# Side Chains at the Interface: A Minibinder for a NodB Homology Protein

The starting design is an 81-residue minibinder with four strands followed by a helix. It sits with its strands against the target, a NodB homology domain-containing protein from Paenibacillaceae. All structures and changes in binding described here are computed, not measured.

Target sequence: MRRSKLTVLLLLSLVLGCGASTGQQAGEPIGEQSPAPVAFSPQTKQPETEKEPETPSLAELRRKFPETFIFNGPTDAKVVALTFDDAPDNTFTPLVLDALKEAGVQATFFVVGQRVEKYPEVMRRIVQEGHIVGNHSYSHANLPKLSDADFRSQITRTDELIRQYTGYVPSYVRPPYGNINEEQLKWFAGQQRKVVNWNVDSLDWKGLSKDEVAANILDHIKPGAIILQHSGGGVGAELTGTVEALPVVIAKLREQGYRMATIPRLLGQH

Starting binder: MESYDLLLDMRAYNLLGYWVQLVIYETSKGKIIVMVIVILDEENFDEGMQIVDTAEYDSEEEAEEDFEELKEVAIKFIEEQ

Backbone model:
Amino acid sequence: MRRSKLTVLLLLSLVLGCGASTGQQAGEPIGEQSPAPVAFSPQTKQPETEKEPETPSLAELRRKFPETFIFNGPTDAKVVALTFDDAPDNTFTPLVLDALKEAGVQATFFVVGQRVEKYPEVMRRIVQEGHIVGNHSYSHANLPKLSDADFRSQITRTDELIRQYTGYVPSYVRPPYGNINEEQLKWFAGQQRKVVNWNVDSLDWKGLSKDEVAANILDHIKPGAIILQHSGGGVGAELTGTVEALPVVIAKLREQGYRMATIPRLLGQH
Amino acid sequence: MESYDLLLDMRAYNLLGYWVQLVIYETSKGKIIVMVIVILDEENFDEGMQIVDTAEYDSEEEAEEDFEELKEVAIKFIEEQ
């Protein structure tokens, strides 16, 4: 077993943790540590093996909701989807849009409602340039930690904002941090909506270089891939690698016979 | 340069009141990476996430055997905040 430890301690703006896809769970301060194995001297018996993770794993949820919880498209054709979380911002979203326009590619943007309110001109540009808009919650909330009412508010507030720009309520939602619970999946299934995660992760939110982002996408590319990237961030976010990788990634994918599609086109939905 | 971007799974825990994720990737060379992420500030998501450890394994089984130690790394990080 080889193990390397990397503790990233960012300075105020970055070292203190901008960043990327995560899950959620609130409540208990120590789940798997309780009861801790501190029971040597007094021979304290620790209950074990009965505990499960507080949320089912993504793999378990995917098996349970294969028509609702989507990680990739069909694998019978060389079609992939470029997707971008956390839009819009006023720095990286325009640069991503420029690169997509130059390449003649349309993509899917999962927008945060608060950012739609803050950057209306960039939101208009996403829509006017022909991209698909999905829902990334109102405040980038960790959805499984919320009450049912707060969860629904996070989604419906952002749906209404998206409708004001696009004229429709989006069929596609991506949970912040990639995290969702069974009851929330049932709620979306009942609306005939899709919860769209990814199977290829660029890891661009780490501030990776152009070559690193491109390698993360290209080395694992396969038919039907849904590719996670980011086009927005807070103070100190560094997505220059994402922007610079796009022309190279798109060109290489085309050379390999792939087409880049929006999520509805990838999934065959009209 | 090592690429480790194929998402295999993710597990989430509430540790000391913080959301902690073990995100499991496969590298282009067939190794398994587990990235340990702590969410420090869910209300300011731009600044609230920390990678507190990254560990490499030869298999998912080996990685799973180490999950308890990886959670301890997150706990120690949180206690220092």

The binder's first strand forms backbone hydrogen bonds with target N199 and D201, while its other strands meet target Y177, L203 and W205. Its helix lies near the target's N-terminus. Each trial makes one substitution in the parent sequence, meaning the best design so far, and is judged against that parent.

## 1. Y25N

Binder Y25, on strand 2, hydrogen-bonds to target D201 and rests against D201 and L203. Swapped into the parent sequence, Y25N is predicted to impair binding and is not kept.

The variant cannot be placed reliably on the target. Asparagine can form hydrogen bonds too, but it probably lacks the reach and broad surface that tyrosine offers here.

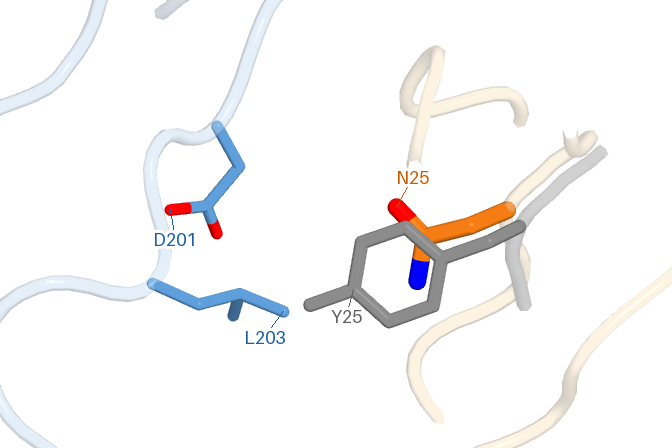
Y25N beside target D201 and L203, with the old side chain in gray, the new one in orange and target residues in blue. Only one of the repeated predictions is pictured each time, with dashes for its possible hydrogen bonds; the text goes by what most predictions agree on, which may be fewer bonds.

## 2. L7N

Binder L7, on strand 1, leans on target W198 and pairs its backbone with target N199. Checked computationally, L7N looks like a severe downgrade, so leucine stays.

No dependable bound structure emerges. A polar amide is likely a poor replacement for hydrocarbon beside tryptophan, and asparagine's low strand preference may also unsettle the backbone pairing.

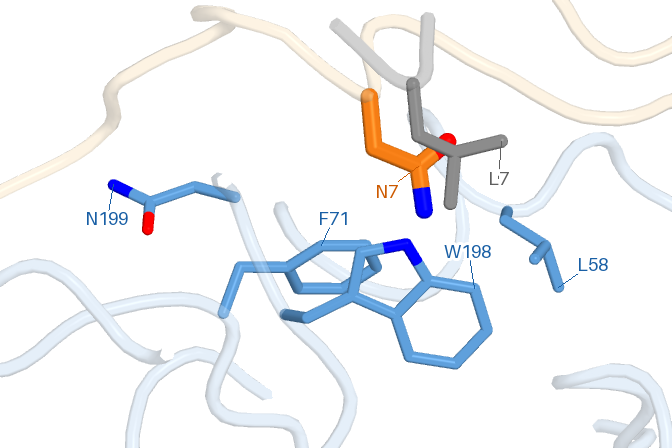
L7N with target L58, F71, W198 and N199.

## 3. N14S

Farther along strand 1, binder N14 only grazes target E54. With N14S, the binder is expected to hold the target less avidly, and the parent stands.

Serine finds no lasting partner. The binder moves, losing the hydrogen bond from its S3 to target D219 and the salt bridge from its E69 to target R3. The local contacts do not explain the decline.

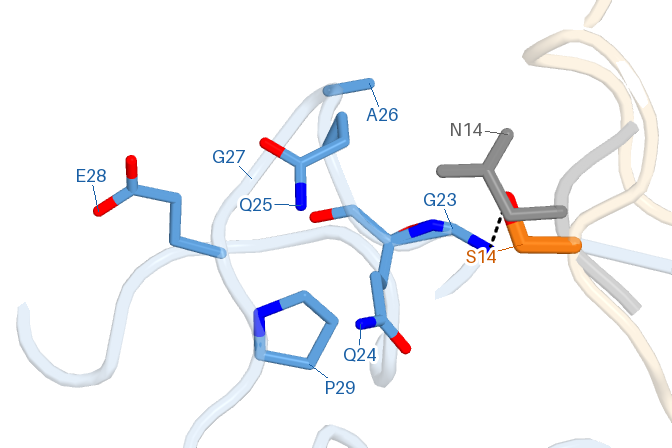
N14S with the target stretch from G23 to P29.

## 4. L6E

Binder L6, on strand 1, lies against target H220. If L6E is engineered into this binder, the target is predicted to find it a looser partner, so it is set aside.

Glutamate makes a salt bridge with target K222, but the binder shifts and its D5 loses the backbone bond to target D201. The new charge pair apparently fails to repay the lost packing and strand pairing.

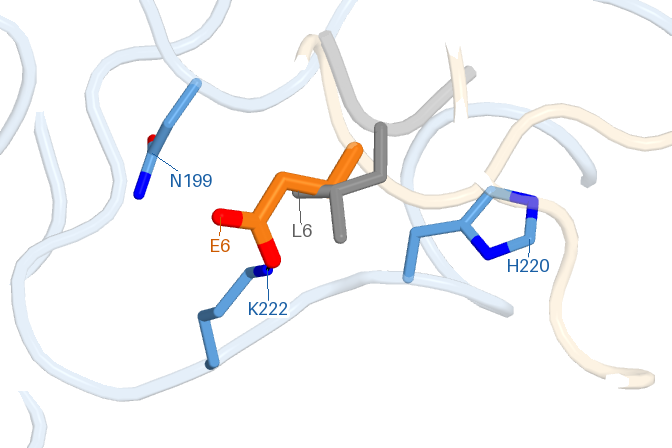
L6E with target N199, H220 and K222.

## 5. L7V

This substitution puts a smaller hydrophobic residue at binder L7, the neighbor of target W198 and N199. Placed in the parent sequence, L7V weakens modelled binding and is dropped.

Valine keeps the backbone bond to N199 but loses the W198 contact as the binder moves. Since asparagine fares much worse, the position seems to need both nonpolar character and leucine's reach.

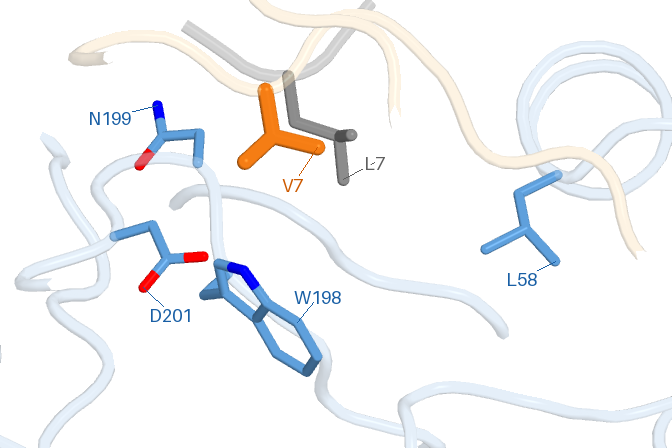
L7V with target L58, W198, N199 and D201.

## 6. M35R

Binder M35, on strand 3, rests on target W205. On computation, M35R looks like a downgrade, and methionine remains.

Arginine loses the W205 contact and merely brushes target L203, while contacts elsewhere rearrange. Both side chains are long and flexible, but a charged tip probably suits this nonpolar patch less well than methionine's thioether.

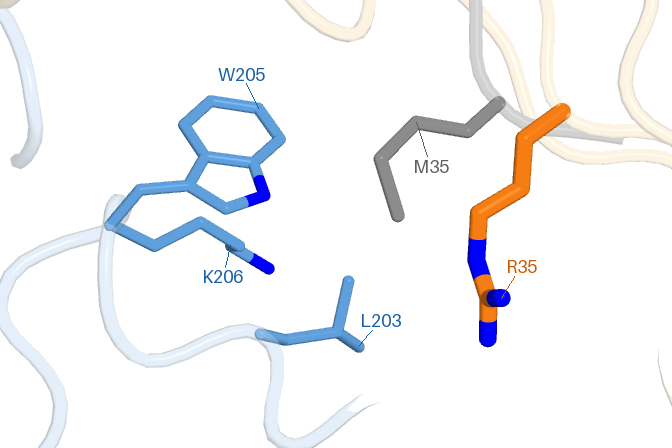
M35R with target L203, W205 and K206.

## 7. D9W

Binder D9, on strand 1, hydrogen-bonds to target S57 and the backbone of L58 and A59, and also touches A59. With D9W, the binder is predicted to bind far less avidly, so the parent is retained.

The variant has no trustworthy placement. Aspartate appears to cap the start of a target helix, where free backbone NH groups welcome a carboxylate. Tryptophan's side chain cannot accept those bonds.

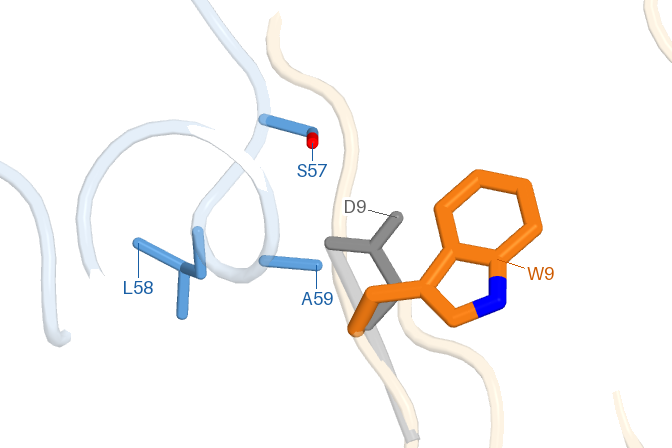
D9W laid onto the parent's pose, with target S57, L58 and A59.

## 8. D9L

Leucine now replaces the same binder aspartate, facing target S57, L58 and A59. If D9L is built in, the target is expected to find the binder a much looser partner, and D9 stays.

Again the bound arrangement is uncertain. Leucine is much nearer aspartate in size, so the two results suggest that the missing hydrogen-bond acceptors matter more than added bulk.

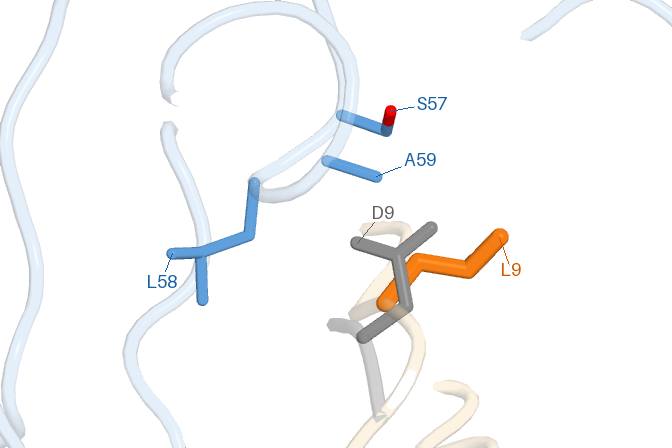
D9L with target S57, L58 and A59.

## 9. Q21R

Binder Q21, on strand 2, hydrogen-bonds to the backbone of target Y177. Introduced into the parent sequence, Q21R sharply impairs predicted binding and is discarded.

There is no reliable complex to inspect. Glutamine's neutral amide can both donate and accept hydrogen bonds, whereas the longer, charged arginine may not fit so close to the target backbone.

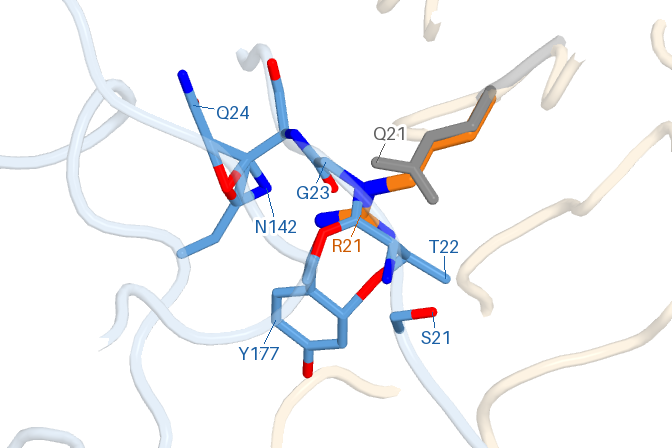
Q21R laid onto the parent's pose, with target N142, Y177 and S21 through Q24.

## 10. D66M

Binder D66, on the helix, forms a salt bridge with target R3. Checked computationally, D66M looks like a wash, and the parent is unchanged.

Methionine touches target M1 instead, and the binder's placement shifts. Either the new contact offsets the old one, or a salt bridge to the possibly mobile end of the target is worth little.

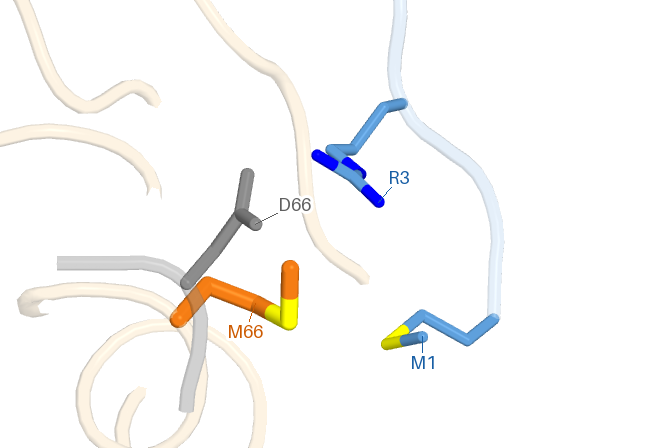
D66M with target M1 and R3.

## 11. L16M

Binder L16 sits in the loop after strand 1 and has no persistent target partner. With L16M, the binder is expected to bind about as before, so leucine is retained.

The binder shifts, but methionine does not engage the target either. Exchanging similar nonpolar residues at such a site plausibly changes little.

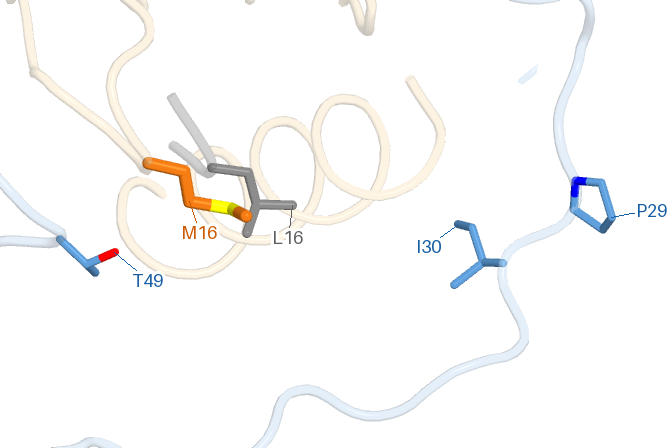
L16M with target P29, I30 and T49.

## 12. L15I

Binder L15, at the end of strand 1, likewise makes no lasting contact with the target. If L15I is engineered in, the target is predicted to find the binder a tighter partner. This variant becomes the parent sequence.

Isoleucine has no steady partner either, but the binder resettles. Its L7 gains packing with target F71 and N199 and its M35 meets target L203, while other contacts lapse, including binder L6 with target H220. The benefit may be indirect, since β-branched isoleucine favors strand geometry.

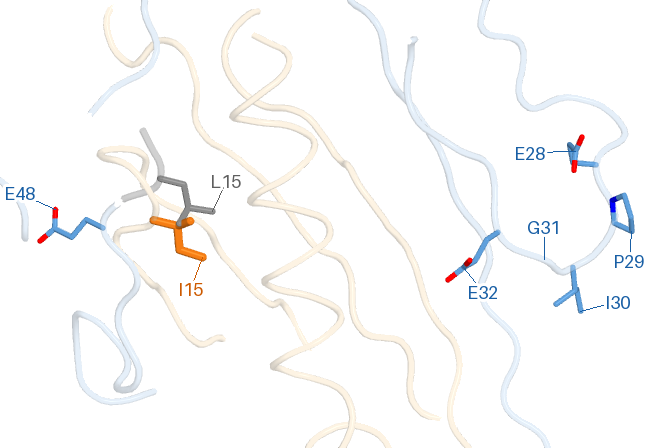
L15I with target E28 through E32 and E48.

## 13. W19K

In the new parent, binder W19 on strand 2 nestles among target E54, T55, N142, P144, K145 and N179. Swapped into this sequence, W19K greatly weakens computed binding and is not adopted.

No well-defined complex results. The broad indole ring seems to bridge separate target segments in a way slender lysine cannot, and a positive charge near target K145 may add repulsion.

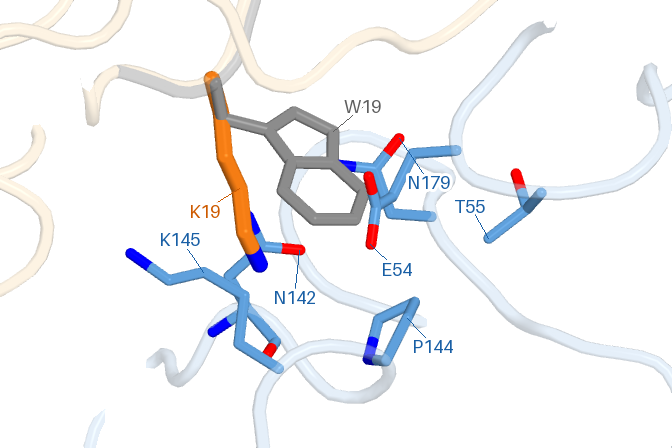
W19K laid onto the parent's pose, with target E54, T55, N142, P144, K145 and N179.

## 14. I15Q

Binder I15 ends strand 1 without consistently touching the target. In the calculation, I15Q looks like a major downgrade, so isoleucine stays.

The variant's position on the target is unresolved, and no direct contact accounts for the loss. With isoleucine ahead of leucine and glutamine far behind isoleucine, a hydrophobic, strand-favoring residue may be supporting the binder's own structure.

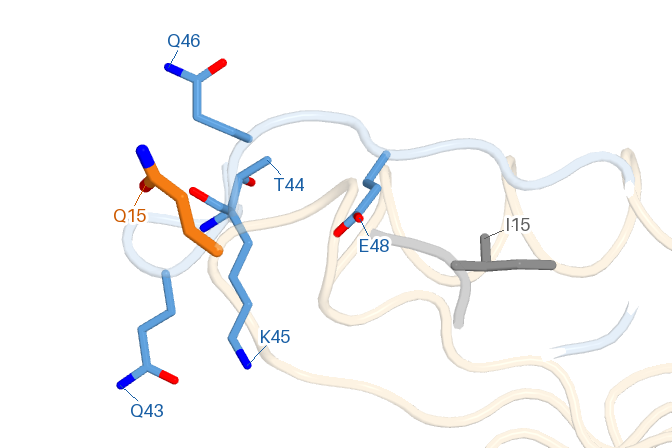
I15Q laid onto the parent's pose, with target Q43 through Q46 and E48.

## 15. E47N

Binder E47, in the loop between strands 3 and 4, makes only glancing contact with target L12, L14 and V235. With E47N, the binder is predicted to bind more avidly, and the substitution joins L15I in the parent.

Asparagine holds no stable target contact here, though the binder shifts and its L6 regains target H220. Removing a negative charge or easing the loop's turn might help, but the contacts leave the cause open.

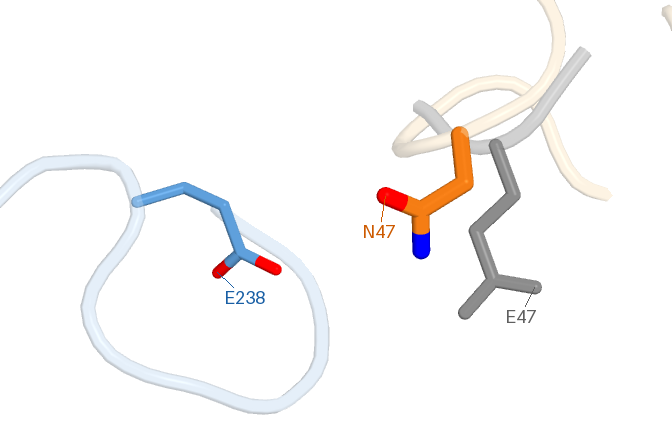
E47N near target E238, with the previous binder laid onto the new pose.

## 16. E72K

Binder E72, on the helix, has no regular contact with the target. If E72K is introduced, the target is expected to find an essentially unchanged partner, and the substitution is not carried forward.

Lysine also stays unengaged, although binder E42 picks up contact with target N142. Reversing a charge probably matters little when neither residue has a partner across the interface.

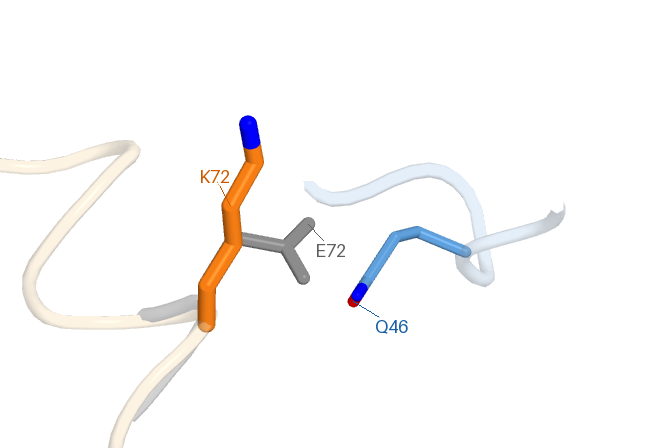
E72K near target Q46, with the previous binder laid onto the new pose.

## 17. I75R

Binder I75, also on the helix, lacks a steady target partner. Swapped into the parent sequence, I75R boosts predicted binding and is kept.

Arginine forms a salt bridge with target E50. As the binder adjusts, its N44 meets target G234 and hydrogen-bonds to the V235 backbone, while its D46 loses a salt bridge with target R115. A long, positive side chain likely suits the acidic stretch around E50, though the rearrangement may also contribute.

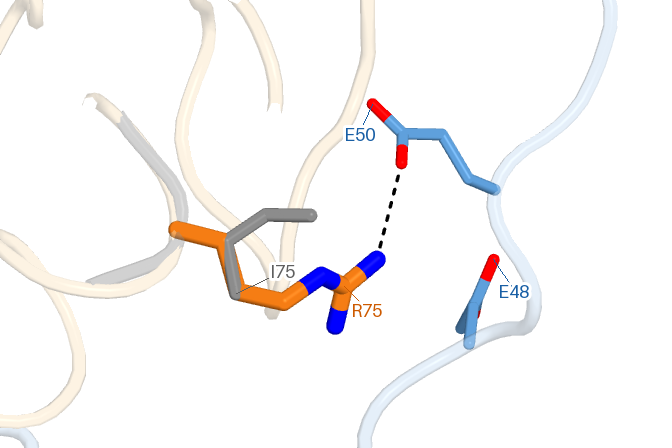
I75R with target E48 and E50, the previous binder laid onto the new pose.

## The resulting design

The best design of the series carries L15I/E47N/I75R. It is predicted to bind far better than the start, and its interface is modelled with confidence.

Final binder: MESYDLLLDMRAYNILGYWVQLVIYETSKGKIIVMVIVILDEENFDNGMQIVDTAEYDSEEEAEEDFEELKEVARKFIEEQ

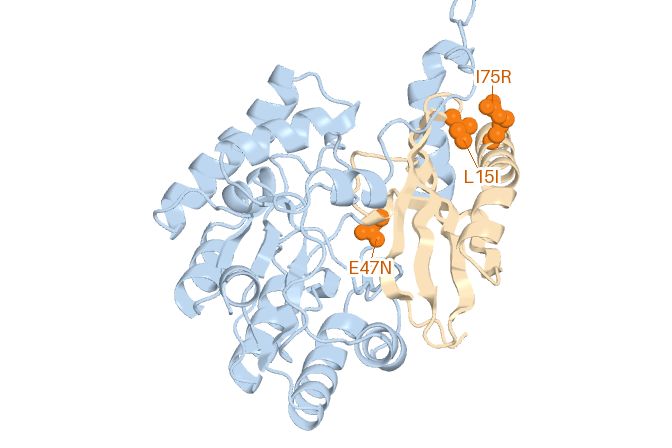
The whole final complex, with the target in pale blue, the binder in pale orange and the L15I/E47N/I75R side chains as orange spheres.

## What this target wants from a binder

The predictions favor a first strand that pairs its backbone with target N199 and D201. Along it, they prefer leucine at binder position 6 against target H220, leucine at 7 reaching target W198, and aspartate at 9 accepting hydrogen bonds from target S57 through A59. Asparagine does better than serine at 14, for unclear reasons.

On the neighboring strands, they favor a broad aromatic ring at binder position 19, a neutral amide at 21 (bonded to target N179 in the final model), tyrosine at 25 reaching target D201, and nonpolar methionine at 35 beside target L203 and W205. Binder I37, I39, F45, M49 and I51 add hydrophobic contact, though no trial tests them.

Around this core, the preferred binder residues are isoleucine at 15, asparagine at 47 and arginine at 75. In the final model, I15 and R75 both meet target E50, and N47 hydrogen-bonds to the backbone of target G234. The substitutions tried at binder positions 16, 66 and 72 make little difference.

The predictions argue against the charged replacements tried at binder positions 6, 19, 21 and 35, shorter side chains at 7 and 25, hydrophobic residues at 9, and polar glutamine at 15. They favor preserving the central contacts and seeking gains at their margins.